# Fitting a nanobody to urease subunit beta

An aspartate sits in a loop just ahead of a short helix on the target, urease subunit beta from Cupriavidus pinatubonensis. The binder is a 124-residue nanobody, and both chains are numbered sequentially, without an antibody numbering scheme.

Target sequence: MIPGELMAADGEIELNAGRHTASVTVANTGDRPIQVGSHFHFYETNAALSFDREATRGFRLNIAAGTAVRFEPGQTRTVELVALDGDRIVYGFNGKIMGAL

Starting nanobody: DVQLVESGGGLVQPGGSLRLSCAASGFTFSNYNMGWFRQAPGKEREFIGAITPNSDVKYYAVSEKGRFTISRDNSKNTLYLQMNSLRPEDTAVYYCAAREDPRRSFRAEDFDYWGQGTLVTVSS

Modelled complex:
């Protein structure tokens, strides 16, 4: 077992501790690569990424902190997400007016 | 009248597998988000997983640790839960649930319709 910043074994444990996950199929319908970082709210990703966007509210990529997933032009892939907040998904400032309250 | 009827429960040995089914009627199944919950004696209902109408997004509770797979067949108005590597702590009554709006938490109070449950017992 070779530890490293990306492997951050403690971070992986932290990523799954008490949080729900989701599996989502994402297509990059654009003509340029799109990169999504580990902490980014998946709902707010580039509009050229096609997926069931409403279903991803309150989720981020389930990957090590400081890393990213790259979606190549025309690529479709399934990614794993993790909830930002346990059983209750609370949307950020952009989501407050949409009836989260 | 909305009905959700679970089946496929029973007695299984540790390490075994079961496939639960939930037959739905009385609403447009293909428009609903579907979920599975379970309730062990003396405990609150616990979220297991959920699936969007077109199956593009599947949600799983951390407690199942990758052992369960949720699926649906809209042509048969049926929701499924495949459970593998079953453990004694998986013993519970398993409930099928439905909701129209996916935008809230996975708490039981966020689901509109419920089945009566099917008992799963994991014991040697």
């Amino acid at each position: 077992m070779i530890p490293g910043e990306l492997m951050a074994a403690d971070g992986e444990i932290e990523l799954n501790a008490g949080r729900h996950t989701a599996s989502v199929t994402v297509a990059n319908t654009g003509d340029r690569p799109i990169q999504v970082g580990s902490h980014f709210h998946f709902y707010e990703t580039n509009a050229a990424l096609s997926f069931d966007r409403e279903a991803t509210r309150g989720f981020r990529l389930n990957i090590a902190a400081g890393t990213a997933v790259r979606f190549e032009p025309g690529q479709t892939r399934t990614v794993e997400l993790v909830a930002l907040d346990g059983d209750r998904i609370v949307y950020g400032f952009n989501g407050k007016i949409m009836g989260a309250l | 009248d909305v009905q959700l009827v679970e089946s496929g429960g029973g007695l299984v040995q540790p390490g075994g597998s079961l496939r639960l089914s939930c037959a739905a009627s009385g609403f447009t199944f293909s428009n609903y988000n579907m979920g599975w919950f379970r309730q062990a004696p003396g405990k609150e209902r616990e979220f297991i997983g959920a699936i969007t109408p077109n199956s593009d997004v599947k949600y799983y509770a951390v407690s199942e640790k990758g052992r369960f797979t949720i699926s649906r067949d809209n042509s048969k108005n049926t929701l499924y839960l495949q459970m593998n590597s079953l453990r004694p702590e998986d013993t519970a009554v398993y409930y099928c649930a439905a909701r129209e709006d996916p935008r809230r938490s996975f708490r039981a109070e966020d689901f509109d319709y419920w089945g009566q449950g099917t008992l799963v017992t994991v014991s040697s």

Every structure and effect described here is computed, not measured. Each mutant is made from the best design so far, called the incumbent. The first incumbent is the starting nanobody, which cannot be placed on the target with confidence.

## 1. V57L

Is V57L, in the binder's CDR2, worth making? Probably not; binding is predicted to fall. Leucine keeps the position hydrophobic and lengthens its reach, but neither version has a reliable placement on the target, so no contact explains the decline. Valine stays.

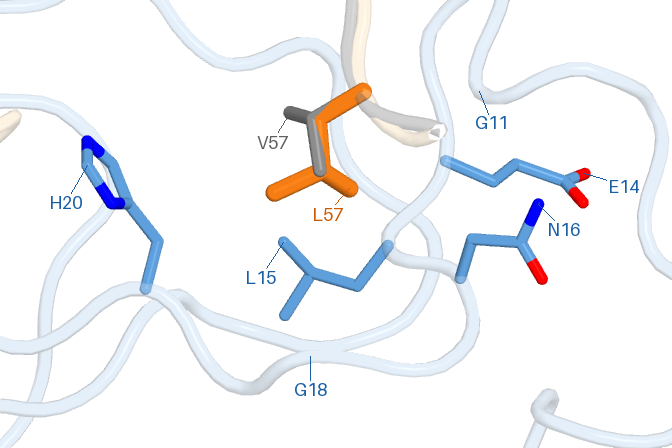
V57L is shown near target E14, L15, N16 and H20, with the old binder laid onto the new pose, the old side chain gray, the new one orange and target residues blue. Here and below, any dashes link polar atoms that lie close in one sampled model; the description keeps to bonds found in a majority of the models.

## 2. D56G, V57T and S105G

If D56G and V57T go into CDR2 and S105G into CDR3, is the complex more or less stable? About equally stable, by prediction. The mutant sheds a negative charge and gains two flexible glycines, yet its position on the target remains uncertain. The incumbent is kept.

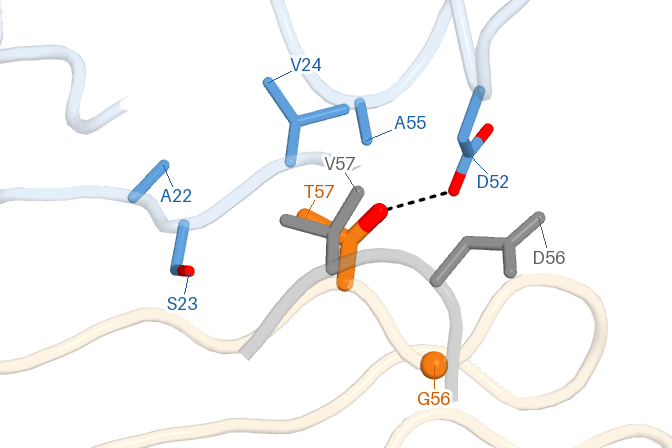
V57T and D56G are shown with target A22, S23, V24, D52 and A55.

## 3. K58Y, R103M and R104N

Are K58Y in CDR2 and R103M and R104N in CDR3 together positive, negative or null for affinity? Negative, the prediction suggests. Three positively charged side chains become neutral, but with no trustworthy complex before or after, the loss cannot be traced to an interaction. All three mutations are dropped.

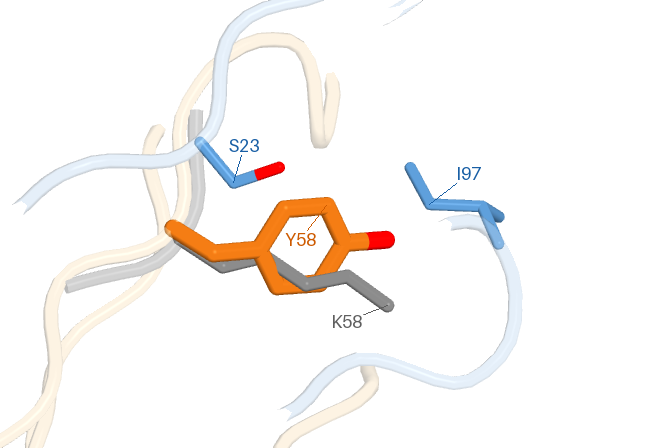
K58Y is shown with target S23 and I97, the old binder laid onto the new pose.

## 4. V57T

Is V57T worth making by itself? Probably not, as weaker binding is expected. Threonine has nearly the shape of valine, with a hydroxyl replacing one methyl group. The binder still has no settled placement to show why that matters, and the starting design remains the incumbent.

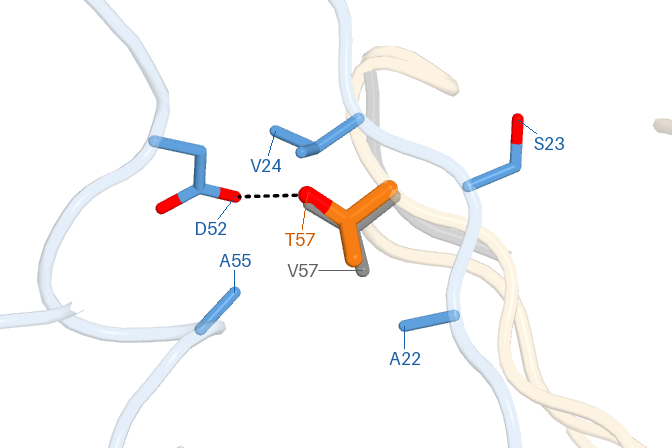
V57T is shown with target A22, S23, V24, D52 and A55.

## 5. D56I, Y59N and R107T

With D56I and Y59N in CDR2 and R107T in CDR3, does the complex gain or lose stability? It is predicted to be less stable. Two charges and an aromatic ring disappear at once, and the modelled complexes are too uncertain to single out a cause. The mutant is set aside.

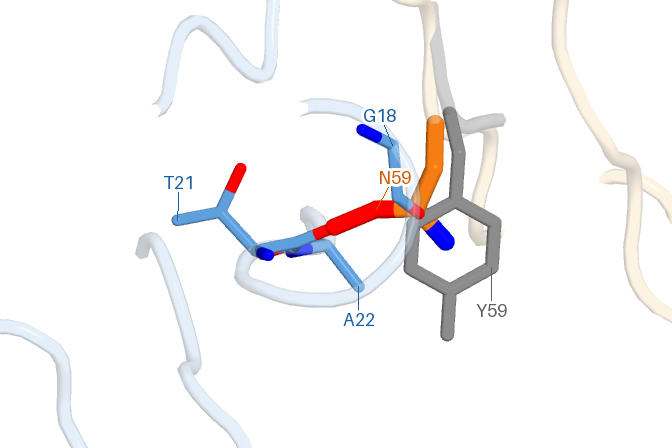
Y59N is shown with target G18, T21 and A22, the old binder laid onto the new pose.

## 6. S105D

Does S105D rate as positive, negative or null for affinity? Most likely negative, as computed. It adds a negative charge to CDR3, but there are again no dependable contacts to interpret. Serine is retained.

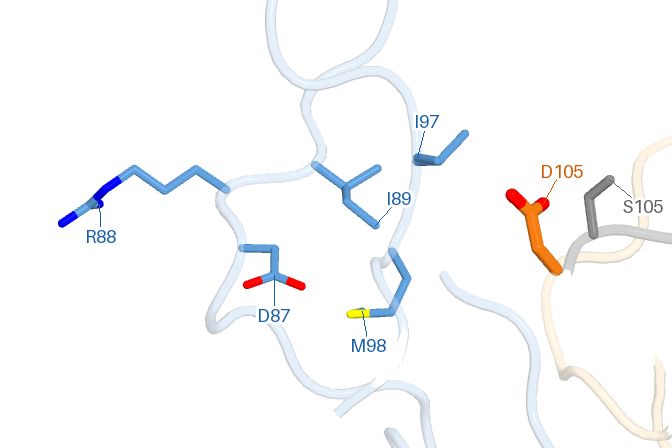
S105D is shown with target D87, R88, I89, I97 and M98.

## 7. D56G, K58T and R104P

Is it worth combining D56G and K58T in CDR2 with R104P in CDR3? Probably, yes. A gain in binding is predicted, and the nanobody now takes up a definite position. Binder G56 and T58 form backbone-to-backbone hydrogen bonds with target T25 and S23 respectively, much as neighboring strands pair in a sheet. Binder P104 rests against target A55, R57 and F59.

Threonine favors an extended backbone, losing the binder's aspartate may ease repulsion from target D52, and proline offers a compact nonpolar ring. These are inferences, and no single mutation can take the credit; D56G also appears in mutant 2, which brings no gain. All three are carried forward.

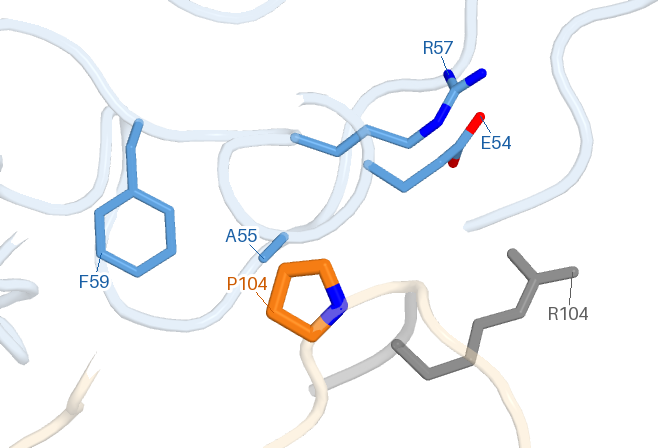
R104P is shown with target E54, A55, R57 and F59, the old binder laid onto the new pose.

## 8. N33T

If N33T goes into CDR1, is the complex more or less stable? More stable, according to the prediction. Neither asparagine nor threonine holds a steady contact with the target here, but binder T52 in CDR2 gains a hydrogen bond to target D52. The effect may be indirect, with the new threonine helping to position the neighboring loop. This mutant becomes the incumbent.

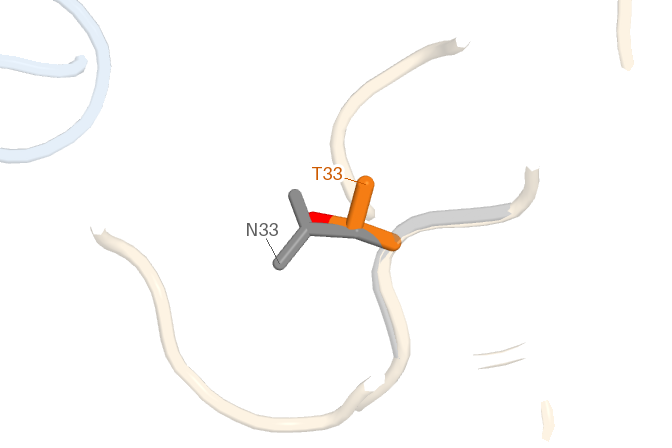
N33T is shown with the old binder laid onto the new pose and no target residue close enough to draw.

## 9. V57T

In the present incumbent, is V57T positive, negative or null for affinity? Most likely null, by prediction. Binder V57 lies against target V24, D52 and A55. Threonine still touches V24 and A55, and it hydrogen-bonds to D52 through both backbone and side chain. Elsewhere, binder N54 bonds to target D52, while binder E44 and E46 meet target L15 and N16.

The new bonds may only repay the cost of stripping water from polar groups. Threonine offers no advantage here or in the starting design, and valine stays.

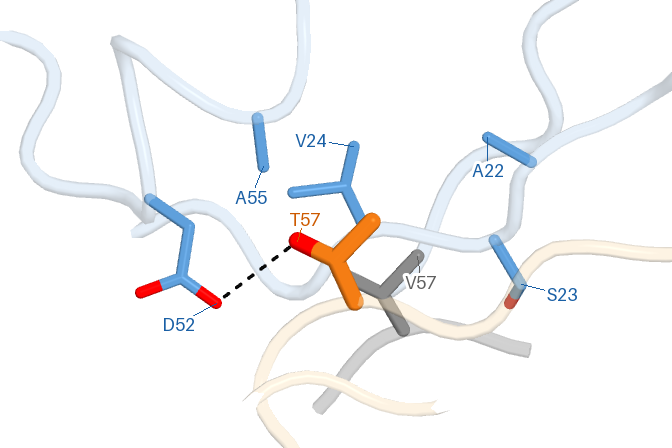
V57T is shown among target A22, S23, V24, D52 and A55.

## 10. N31S, T52S and F111Y

Are N31S in CDR1, T52S in CDR2 and F111Y in CDR3 worth making together? Probably not; binding is predicted to fall sharply, and the nanobody can no longer be placed reliably. Of the three original residues, only binder T52 has a steady target contact, its hydrogen bond to D52.

Serine keeps the hydroxyl but lacks the methyl group that may orient it. The other two mutations could also disturb the loops, so the cause is unresolved. Even conservative changes can be costly, and none of these is kept.

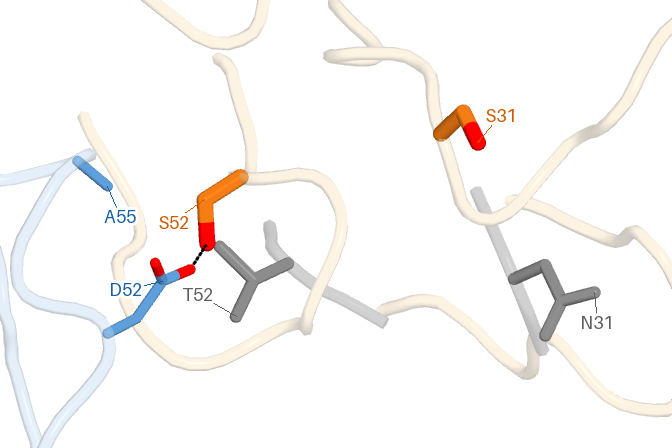
T52S and N31S are shown with target D52 and A55.

## 11. T52R, P102K and F106Y

Does the complex become more or less stable with T52R in CDR2 and P102K and F106Y in CDR3? Far less stable, as modelled. Binder R52 replaces the hydrogen bond to target D52 with a salt bridge and touches target A55. Binder K102 loses the proline's contact with target E54. Binder Y106 stays against target H20 and gains a backbone hydrogen bond to N16, but leaves F59.

The whole nanobody shifts. Its F47 reaches target N16 and its S55 bonds to target D52, while its G56, Y59 and R103 lose their contacts with target T25, A55 and R57 respectively. One reading is that the long arginine pushes CDR2 out of place, though the mutations are not tested separately. The incumbent stands.

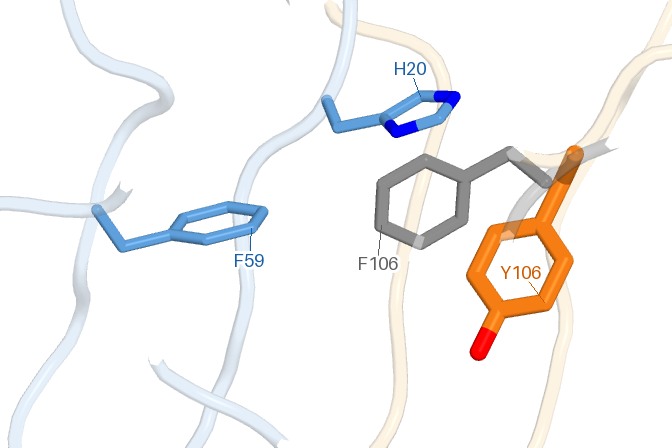
F106Y is shown with target H20 and F59.

## 12. N31D

How does N31D in CDR1 rate for affinity: positive, negative or null? Null is the expectation. Neither side chain engages the target steadily, which may be why the added charge is tolerated. Binder N54 gains a hydrogen bond to target D52, and binder V62 and R103 touch target H20 and I97, without a net benefit. Asparagine stays.

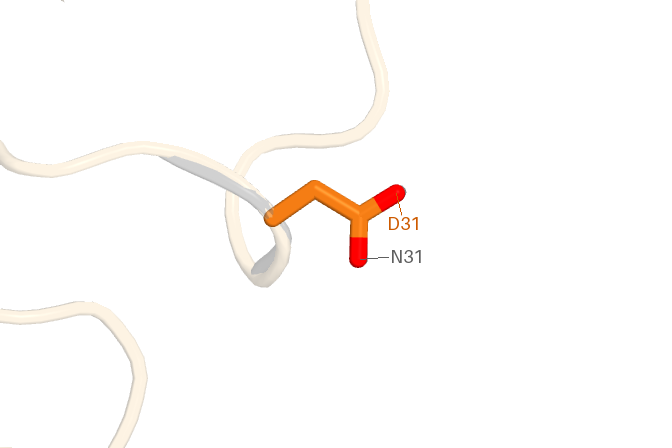
N31D is shown with the old binder laid onto the new pose and no target residue near enough to include.

## 13. P53A, N54T and E100K

Is it worth putting P53A and N54T into CDR2 and E100K into CDR3? Probably, yes, though the predicted gain is slight. Binder T54 hydrogen-bonds to target D52, where the incumbent's asparagine has no steady contact. Binder positions 53 and 100 make no lasting target contact before or after, but binder P102 gains a backbone-to-backbone bond with target A55.

A second hydroxyl beside the target's carboxylate plausibly helps, although changes in loop shape may contribute too. All three mutations enter the incumbent.

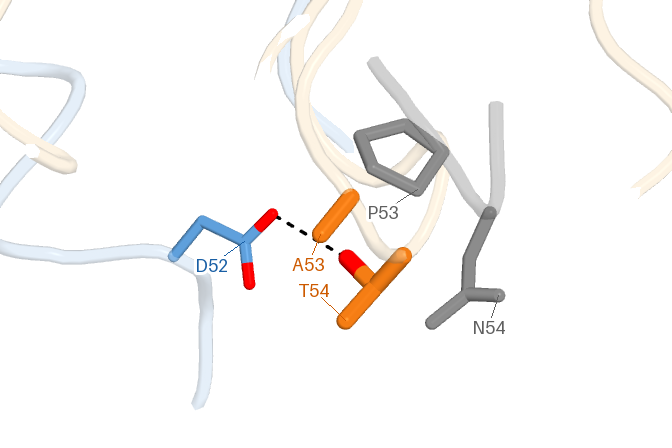
N54T and P53A are shown with target D52.

## 14. S55G

If S55G goes into CDR2, is the complex more or less stable? It is predicted to be more stable. Binder position 55 has no steady target contact in either form, but the backbone of neighboring G56 gains a hydrogen bond to target D52. Glycine can adopt angles that strain other residues, which may let the turn close around the carboxylate.

The gain comes even though binder V62 parts from target R19 and binder K65 loses its salt bridge with target E80. The mutation is kept.

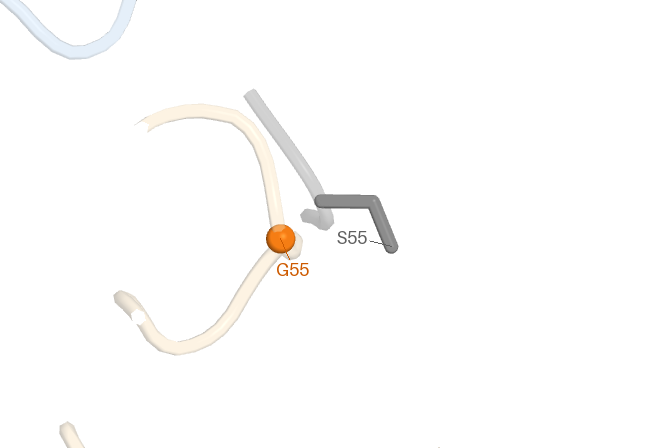
S55G is shown with no target residue close enough to draw.

## What the target wants

Mutant 14 is the best design overall, carrying N33T, P53A, N54T, S55G, D56G, K58T, E100K and R104P. It is predicted to bind far better than the start, with moderate confidence in the modelled interface.

Final nanobody: DVQLVESGGGLVQPGGSLRLSCAASGFTFSNYTMGWFRQAPGKEREFIGAITATGGVTYYAVSEKGRFTISRDNSKNTLYLQMNSLRPEDTAVYYCAARKDPRPSFRAEDFDYWGQGTLVTVSS

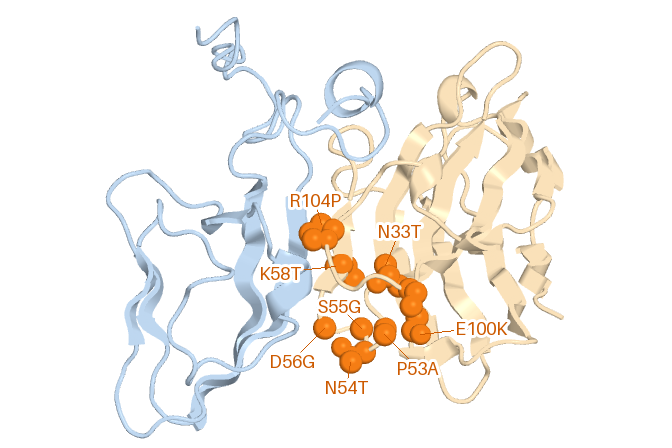
The whole final complex is shown with the target pale blue, the binder pale orange and the side chains that differ from the start as orange spheres.

The predictions favor a binder that pairs with the target's strand, with the backbones of binder G56, T58 and Y60 bonded to target T25, S23 and T21. Around target D52 they favor small, neutral hydrogen-bond donors: binder T52, T54 and the G56 backbone. Glycine at binder position 55 and threonine at 33 appear to help indirectly.

Nonpolar and aromatic side chains supply much of the rest. Binder V57 covers target V24 and A55, and binder Y59 lies against target A22, A55 and F59 while bonding to the A55 backbone. In CDR3, P102 meets target E54, R103 meets target R57, P104 sits against target A55, R57 and F59, and F106 spans target H20 and F59.

The predictions disfavor the combinations that replace binder T52 with serine or arginine, the latter of which also disrupts strand pairing and CDR3 packing. They give no reward for a polar side chain at binder position 57, and they favor preserving the overall fit over adding a salt bridge or hydrogen bond for its own sake.